Researcher: A phenylalanine on one of the target's helices lies amid the site this nanobody covers. The target is an EthD domain-containing protein from Mesorhizobium sp. 131-2-1.

Target sequence: MAKMLVIYKTPADPEAFDRHYFEVHVPLAKKLPGLRRYDISRRPIIKRSAGEMPYLVGTLYFDSLADMQSAFATEIGIACAADRRILAPGDDDLTMLLFDVDEV

Starting nanobody: QVQLQESGGGLVQAGGSLRLTCALSERIDSRYGLGWFRQPPGKEREFVASLVWATGFTHYTDSVKGRFTISRDNAENTLYLQMNSLKTEDTAVYYCAAGDIFTFFNPRRIDYWGQGTQVTVSS

Here is the predicted structure of the unmutated complex.
């Protein structure tokens, strides 16, 4: 199993962010081939460390990093990546982490 | 390292056409998106068109849809931008770019840039 973890910082306009995220980005991303699950953090996020508080954490689940790569090489995948610029226009507005998962 | 070399820019009248070429110095990893950005006079570099090298799927900024076509030649390791129905607002330096398909649309995350080619559209 592999995960894509997308951590957004607080946007300049949270209401506009939420509207676009739920009305445009989420429906588009749900069309990704091979996507097994897509969930988001519920507000408030509880942070037990120093540093800036995340605004929203999205997690996309795939069977492997290879399947995730294949999904983002499709027309839907390209559109998702392009749409992410609307949600996070600044260079530091998001952190994106891609990894395989081991059960311990 | 991959090197990108653009050619085919120039001066053209509005309504005309140009074809830009980007030669890649070596084959690129299937994880890469390739494409074109442009920098209009006095403005920041902006996205124009992209192509996923492995699959050939494309994406365009709204202002060029229907007028510009991005394509590739796998055998020649070359990326093209066919620009038709050119407008004066298309005047810019055009850059070939290669970057990760997850982050390609952010110019600050591009791994490789070409030197740029000037396109000037006169009225």
């Amino acid at each position: 199993m592999a995960k894509m973890l997308v951590i957004y910082k607080t946007p300049a306009d949270p209401e506009a962010f939420d509207r676009h995220y739920f009305e445009v980005h989420v429906p588009l991303a749900k069309k990704l081939p091979g996507l097994r699950r897509y969930d988001i953090s519920r507000r408030p996020i509880i942070k037990r460390s120093a540093g800036e508080m995340p605004y929203l954490v999205g997690t996309l689940y795939f069977d492997s990093l290879a399947d995730m790569q294949s999904a983002f090489a499709t027309e839907i995948g390209i559109a998702c990546a392009a749409d992410r610029r609307i949600l996070a226009p600044g260079d530091d507005d998001l952190t994106m982490l891609l990894f395989d998962v081991d059960e311990v | 390292q991959v090197q990108l070399q653009e050619s085919g820019g120039g001066l053209v009248q509005a309504g005309g056409s140009l074809r830009l070429t980007c030669a890649l110095s070596e084959r690129i990893d299937s994880r890469y998106g390739l494409g074109w950005f442009r920098q209009p006079p006095g403005k920041e570099r902006e996205f124009v068109a992209s192509l996923v090298w492995a699959t050939g799927f494309t994406h365009y900024t709204d202002s060029v849809k229907g007028r510009f076509t991005i394509s590739r030649d796998n055998a020649e390791n070359t990326l093209y931008l066919q620009m038709n129905s050119l407008k004066t607002e298309d005047t810019a330096v055009y850059y070939c770019a290669a970057g990760d398909i997850f982050t390609f649309f952010n110019p600050r995350r591009i791994d490789y840039w070409g030197q740029g080619t000037q396109v000037t559209v006169s009225s």

Modeller: That is the target's Phe72, with both chains numbered sequentially and no antibody numbering scheme. The site takes in helical residues from Met68 to Arg85, the strand residues Met4, Met96 and Leu98, and a loop bearing Asp91. All structures and binding outcomes here are computed predictions, with no assay behind them.

Researcher: The binder's Phe57, in CDR2, rests against the target's Thr74 and Glu75. What does F57L do to affinity?

Modeller: It sharply reduces predicted affinity, and no reliable binding arrangement emerges. Leucine is still hydrophobic but has a different shape from the ring. The contacts alone don't explain so large a loss.

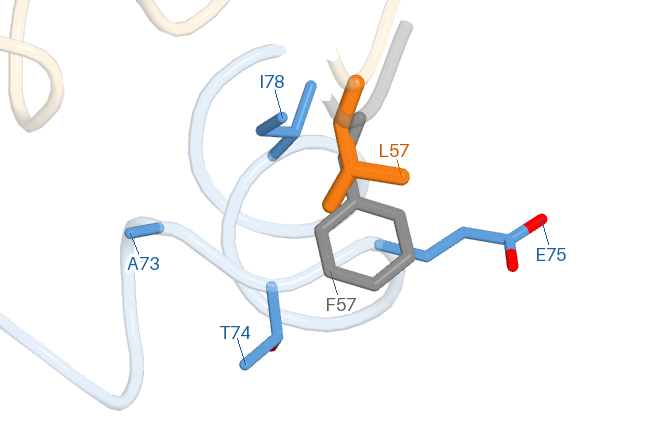
F57L near the target's Thr74 and Glu75, with the old side chain gray, the new one orange and target residues blue. Here and below, any dashes link polar atoms that lie close in one sampled model; the text counts only contacts that most of the models share.

Researcher: The binder's Gly33, in CDR1, makes no consistent contact. Is G33L deleterious?

Modeller: No, it is predicted to be neutral. Leu33 reaches the target's Ile78, but the binder's Thr55 loses its packing and hydrogen bond with Ala73. Gain and loss may cancel, and the starting design stays.

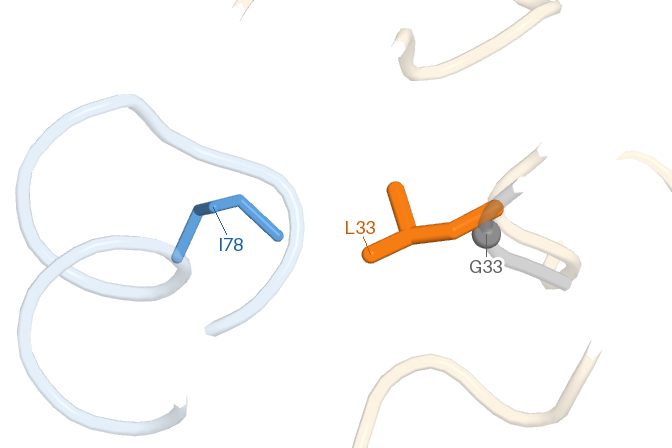
G33L beside the target's Ile78.

Researcher: The binder's Phe102, in CDR3, nestles among the target's Met4, Met68, Gln69, Phe72 and Leu98, and its backbone hydrogen-bonds to Arg84. Imagine a version differing only by F102W. How would it compare?

Modeller: Its predicted affinity is far lower, and its placement is uncertain. Those residues form a largely hydrophobic pocket between helix and strands, and tryptophan's double ring is probably too bulky for it.

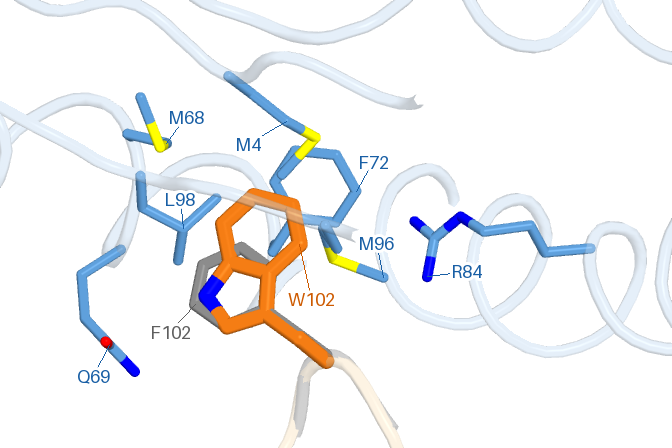
F102W laid onto the earlier pose, among the target's Met4, Met68, Phe72 and Leu98.

Researcher: What does F102I do in that same pocket?

Modeller: It reduces predicted affinity. Ile102 keeps the target's Met4 and Phe72 and the backbone bond to Arg84, but gives up Met68, Gln69 and Leu98. It seems to have suitable chemistry without the reach to fill the space.

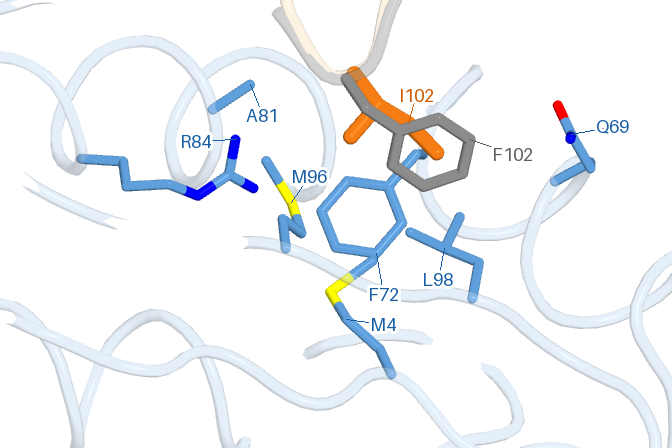
F102I with the target's Met4, Phe72, Arg84 and Leu98.

Researcher: Is replacing that ring with arginine, F102R, deleterious?

Modeller: Yes, severely so in the prediction, which finds no convincing complex. Burying a positive charge among hydrophobic side chains, close to the target's own Arg84, is likely to be costly.

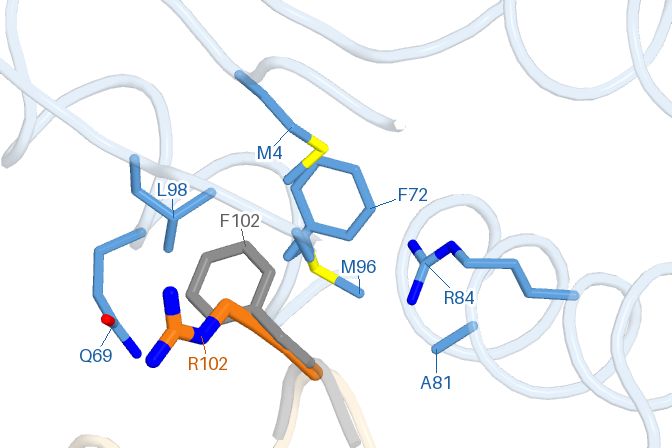
F102R laid onto the earlier pose, near the target's Met4, Phe72 and Arg84.

Researcher: Suppose the only difference is F102P. How does affinity compare?

Modeller: It is expected to be much lower, with no dependable binding mode. Proline is too short to fill the pocket, restricts the loop's shape and has no backbone NH to donate a hydrogen bond. Any of these could contribute.

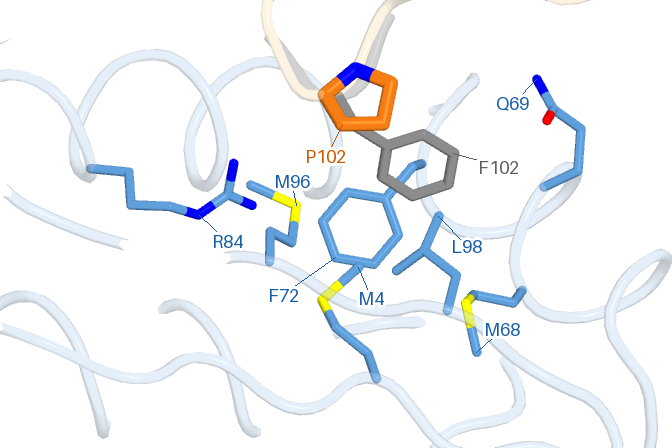
F102P laid onto the earlier pose, near the target's Met4, Phe72 and Arg84.

Researcher: The binder's Pro107, also in CDR3, only grazes the target's Arg85. What does P107E do?

Modeller: It greatly reduces predicted affinity and leaves the docking unresolved. A glutamate near an arginine might look attractive, but the proline may be holding CDR3 in shape. The new charge could also be unwelcome near the target's Asp91.

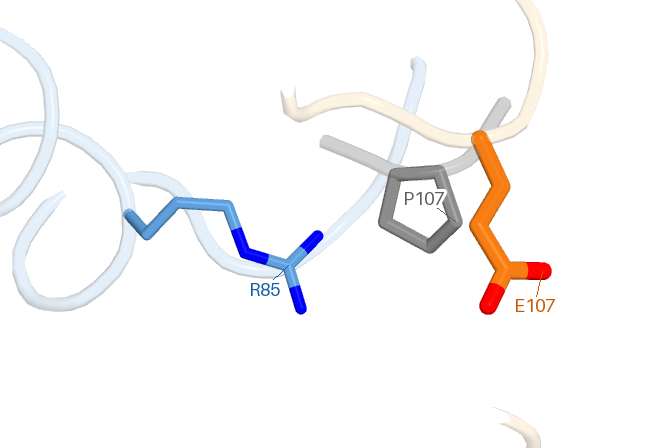
P107E laid onto the earlier pose, beside the target's Arg85.

Researcher: Back to the binder's Phe102, in its pocket by the target's Phe72. Is F102Y deleterious?

Modeller: No, predicted binding is about the same. Tyr102 retains Met4, Met68, Phe72, Leu98 and the bond to Arg84, and now hydrogen-bonds to the backbone of Gln69. Elsewhere, the binder's Thr55 stops packing against Ala73. A six-membered aromatic ring appears to be what fits, with no net gain from the hydroxyl, so Phe102 stays.

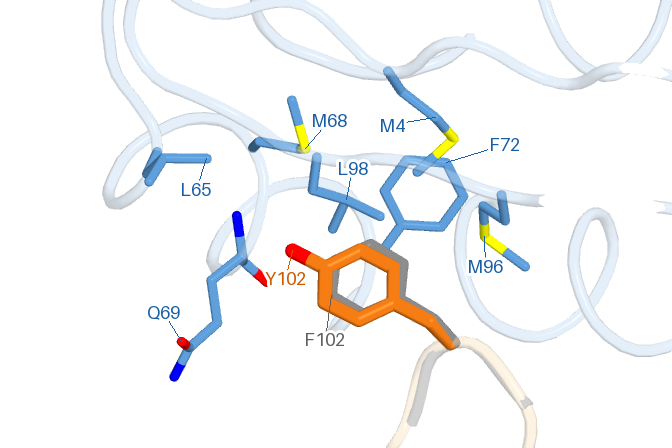
F102Y among the target's Met4, Met68, Gln69, Phe72 and Leu98.

Researcher: The binder's Arg109, in CDR3, forms a salt bridge with the target's Asp91 and a hydrogen bond to its backbone. How would a version with R109T compare?

Modeller: Its computed affinity is far lower, and it has no trustworthy placement. Threonine is short and uncharged, so it presumably cannot secure this acidic loop as arginine does.

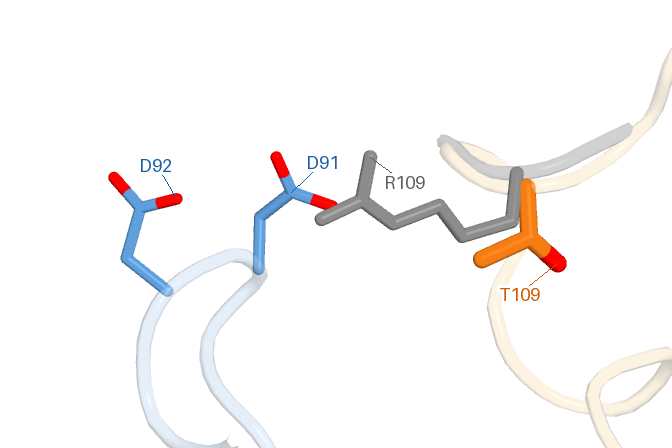
R109T laid onto the earlier pose, near the target's Asp91 and Asp92.

Researcher: The binder's Ser50, in CDR2, just brushes the target's Ile78. What does S50I do?

Modeller: It raises predicted affinity substantially. Ile50 packs against Ile78, which the binder's Val52, His59 and Phe105 already touch. Replacing a small polar side chain with a larger hydrophobic one probably closes a gap in that cluster. This becomes the best design so far, and S50I is carried forward.

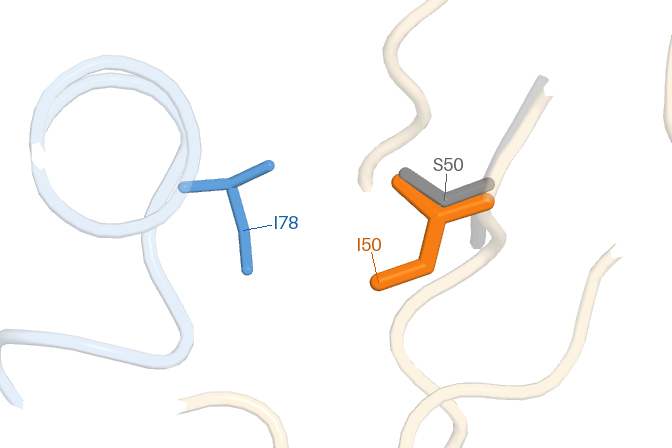
S50I beside the target's Ile78.

Researcher: The binder's Thr55, in CDR2, sits against the target's Ala73 and hydrogen-bonds to its backbone. Is adding T55Y deleterious?

Modeller: Yes, strongly, according to the prediction. Tyr55 still touches Ala73, but the hydrogen bond disappears, as does the binder's Ile50 contact with Ile78. Tyrosine carries its hydroxyl much farther out, and its bulk may displace CDR2.

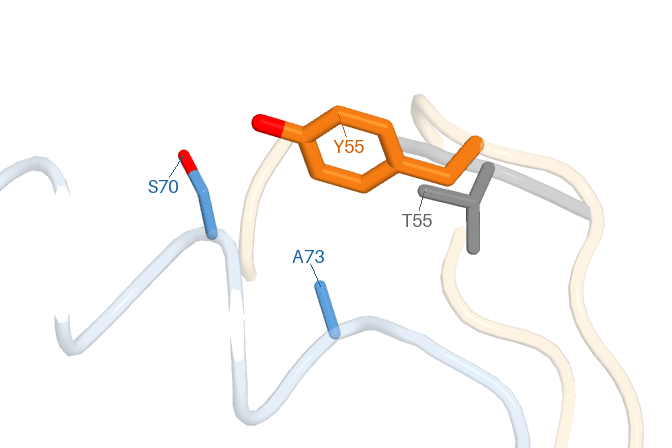
T55Y near the target's Ser70 and Ala73.

Researcher: The binder's Ile101, in CDR3, lies against the target's Phe72 and Ala73. Imagine the best design so far with only I101V changed. How does it compare?

Modeller: Its predicted affinity is much lower. Val101 makes only glancing contact with Phe72, Ile78 and Ala81. The binder's Arg31 also loses Gln69, and Ile50 loses Ile78. Removing a single carbon seems to loosen the fit beyond the site of the swap.

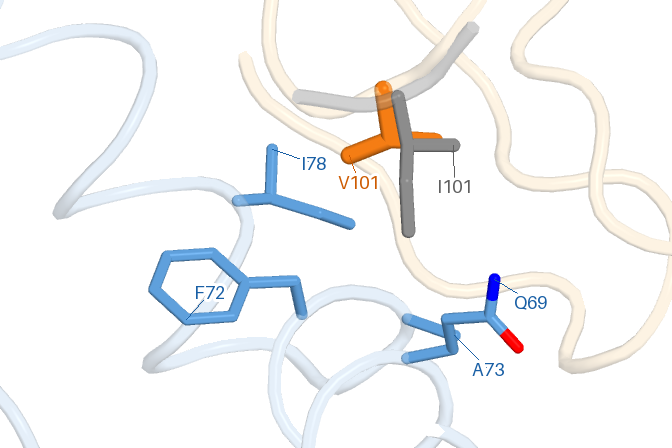
I101V near the target's Phe72, Ala73 and Ile78.

Researcher: The binder's Phe57 still rests on the target's Thr74 and Glu75. What does F57I do?

Modeller: It raises predicted affinity, giving a new best design so far with S50I/F57I. Ile57 touches the same residues, so the contacts don't explain the gain. Isoleucine branches closer to the backbone than leucine and may sit better here. However, F57L was assessed without Ile50, so the two swaps aren't a clean comparison.

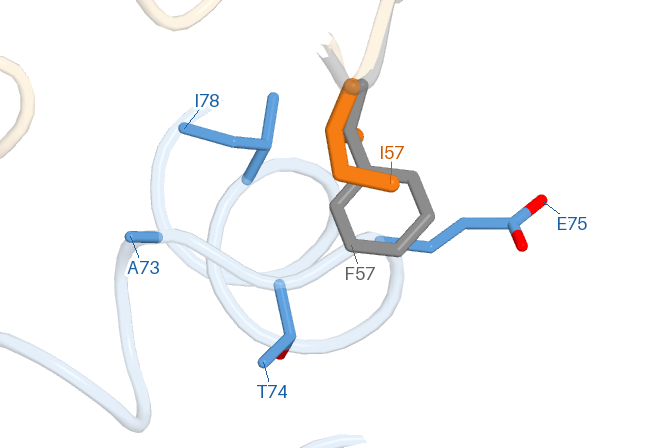
F57I near the target's Thr74 and Glu75.

Researcher: The binder's Phe105, in CDR3, covers the target's Ile78, Ala81, Ala82 and Arg85, with a backbone hydrogen bond to Arg85. Is F105H deleterious?

Modeller: Yes, the predicted loss is large. His105 keeps only its packing with Ala82 and Arg85. Contacts that the best design so far makes from Ile101 to the target's Ile78, and from Phe102 to Met96, also vanish. A smaller, more polar ring probably covers this hydrophobic helix face poorly, unsettling its neighbours.

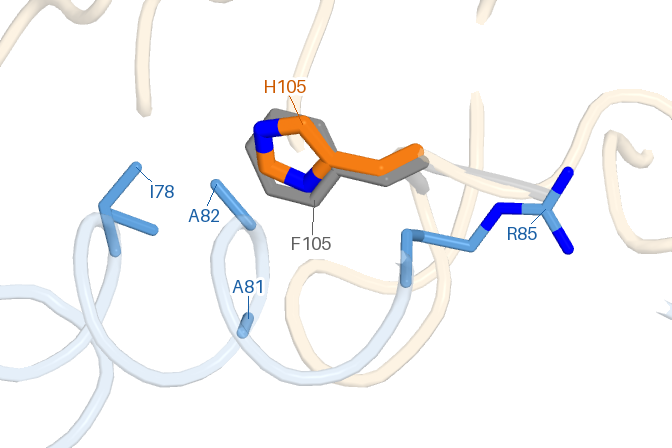
F105H with the target's Ile78, Ala81, Ala82 and Arg85.

Researcher: The binder's Arg108, in CDR3, leans on the target's Asp91. How would a version with R108L compare?

Modeller: Its predicted affinity is roughly unchanged. Leu108 touches Asp91 too, and the binder's Arg31 gains a backbone hydrogen bond to Gln69. The charge at 108 appears dispensable, and the swap is not kept.

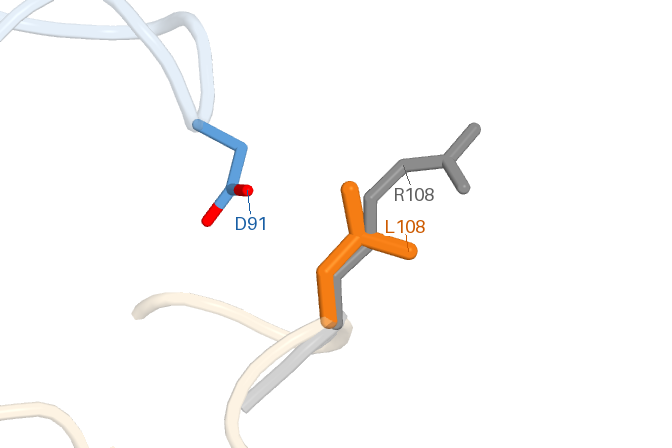
R108L beside the target's Asp91.

Researcher: What does F105D do, in place of the ring spanning the target's helix from Ile78 to Arg85?

Modeller: It reduces predicted affinity drastically, leaving no credible arrangement of the complex. Aspartate could in principle pair with Arg85, but it would put a charge against Ile78 and the alanines. As with histidine, lost hydrophobic coverage is the likely cause.

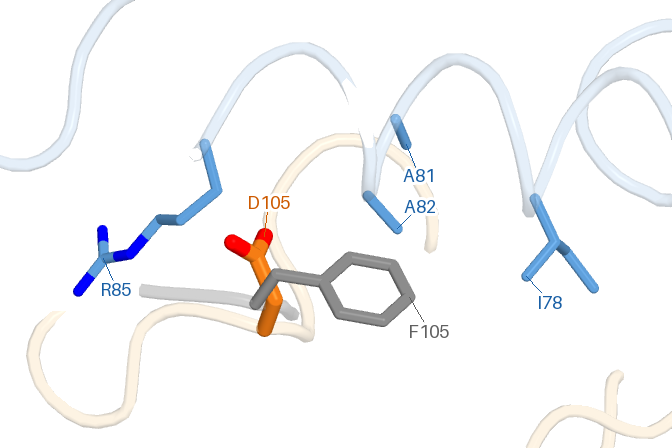
F105D laid onto the earlier pose, by the target's Ile78, Ala81, Ala82 and Arg85.

Researcher: Is R108N deleterious, given the arginine's contact with the target's Asp91?

Modeller: No, it is neutral in the prediction. Asn108 maintains that contact. Charged, hydrophobic and polar side chains all fare alike here, which suggests a permissive position at the rim. Arg108 stays.

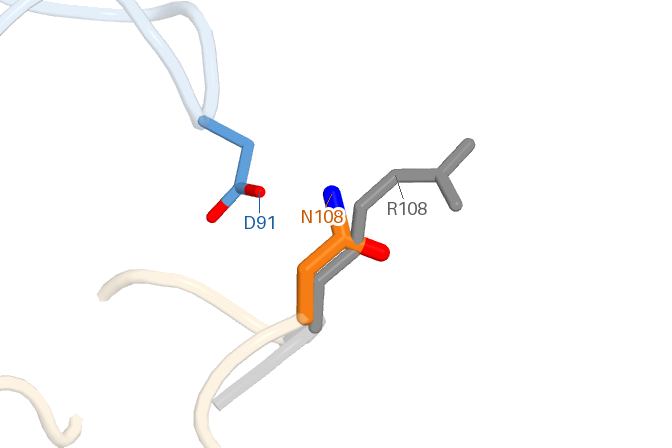
R108N beside the target's Asp91.

Researcher: In the S50I/F57I design, the binder's Ile101 touches the target's Ile78 as well as Phe72 and Ala73. How would I101V compare in this setting?

Modeller: Again, predicted affinity is far lower. Val101 holds Ile78 but loses Phe72 and Ala73, and a new salt bridge from the binder's Arg108 to Asp91 does not make up for it. Isoleucine's extra length seems necessary to span these residues, so Ile101 stays.

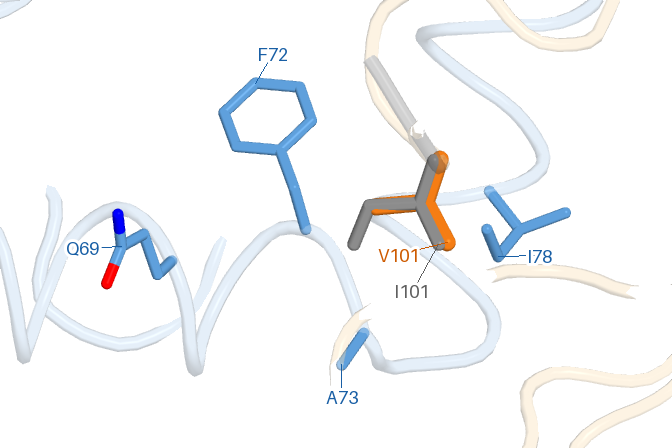
I101V with the target's Gln69, Phe72, Ala73 and Ile78.

Researcher: Which design is best overall?

Modeller: The S50I/F57I design, which is predicted to bind far better than the starting nanobody and has a confidently modelled interface.

Final sequence: QVQLQESGGGLVQAGGSLRLTCALSERIDSRYGLGWFRQPPGKEREFVAILVWATGITHYTDSVKGRFTISRDNAENTLYLQMNSLKTEDTAVYYCAAGDIFTFFNPRRIDYWGQGTQVTVSS

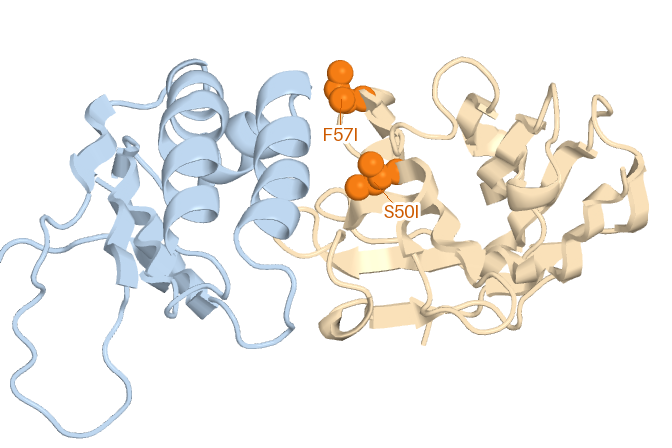
The final complex, with the target pale blue, the binder pale orange and the changed side chains as orange spheres.

Researcher: So what does this target want from a binder?

Modeller: The predictions favor close hydrophobic packing, led by CDR3. The target's pocket around Met4, Met68, Phe72 and Leu98 suits phenylalanine or tyrosine at binder position 102. The helix face from Ile78 to Arg85 suits phenylalanine at 105, and isoleucine at 101 links Phe72 and Ala73 to Ile78. In CDR2, they favor isoleucine at 50 against the target's Ile78, and isoleucine at 57 against Thr74 and Glu75.

Among polar contacts, they favor keeping the binder's Thr55 for the backbone of Ala73, and Arg109 for Asp91. Pro107 is worth keeping despite its slight contact, while position 108 tolerates varied chemistry.

They disfavor tryptophan, isoleucine, arginine or proline at 102, polar or charged replacements at 105, shortening 101, a bulky ring at 55 and, at least in the starting design, leucine at 57. An extra contact is no guarantee of better predicted binding, especially when another is lost elsewhere.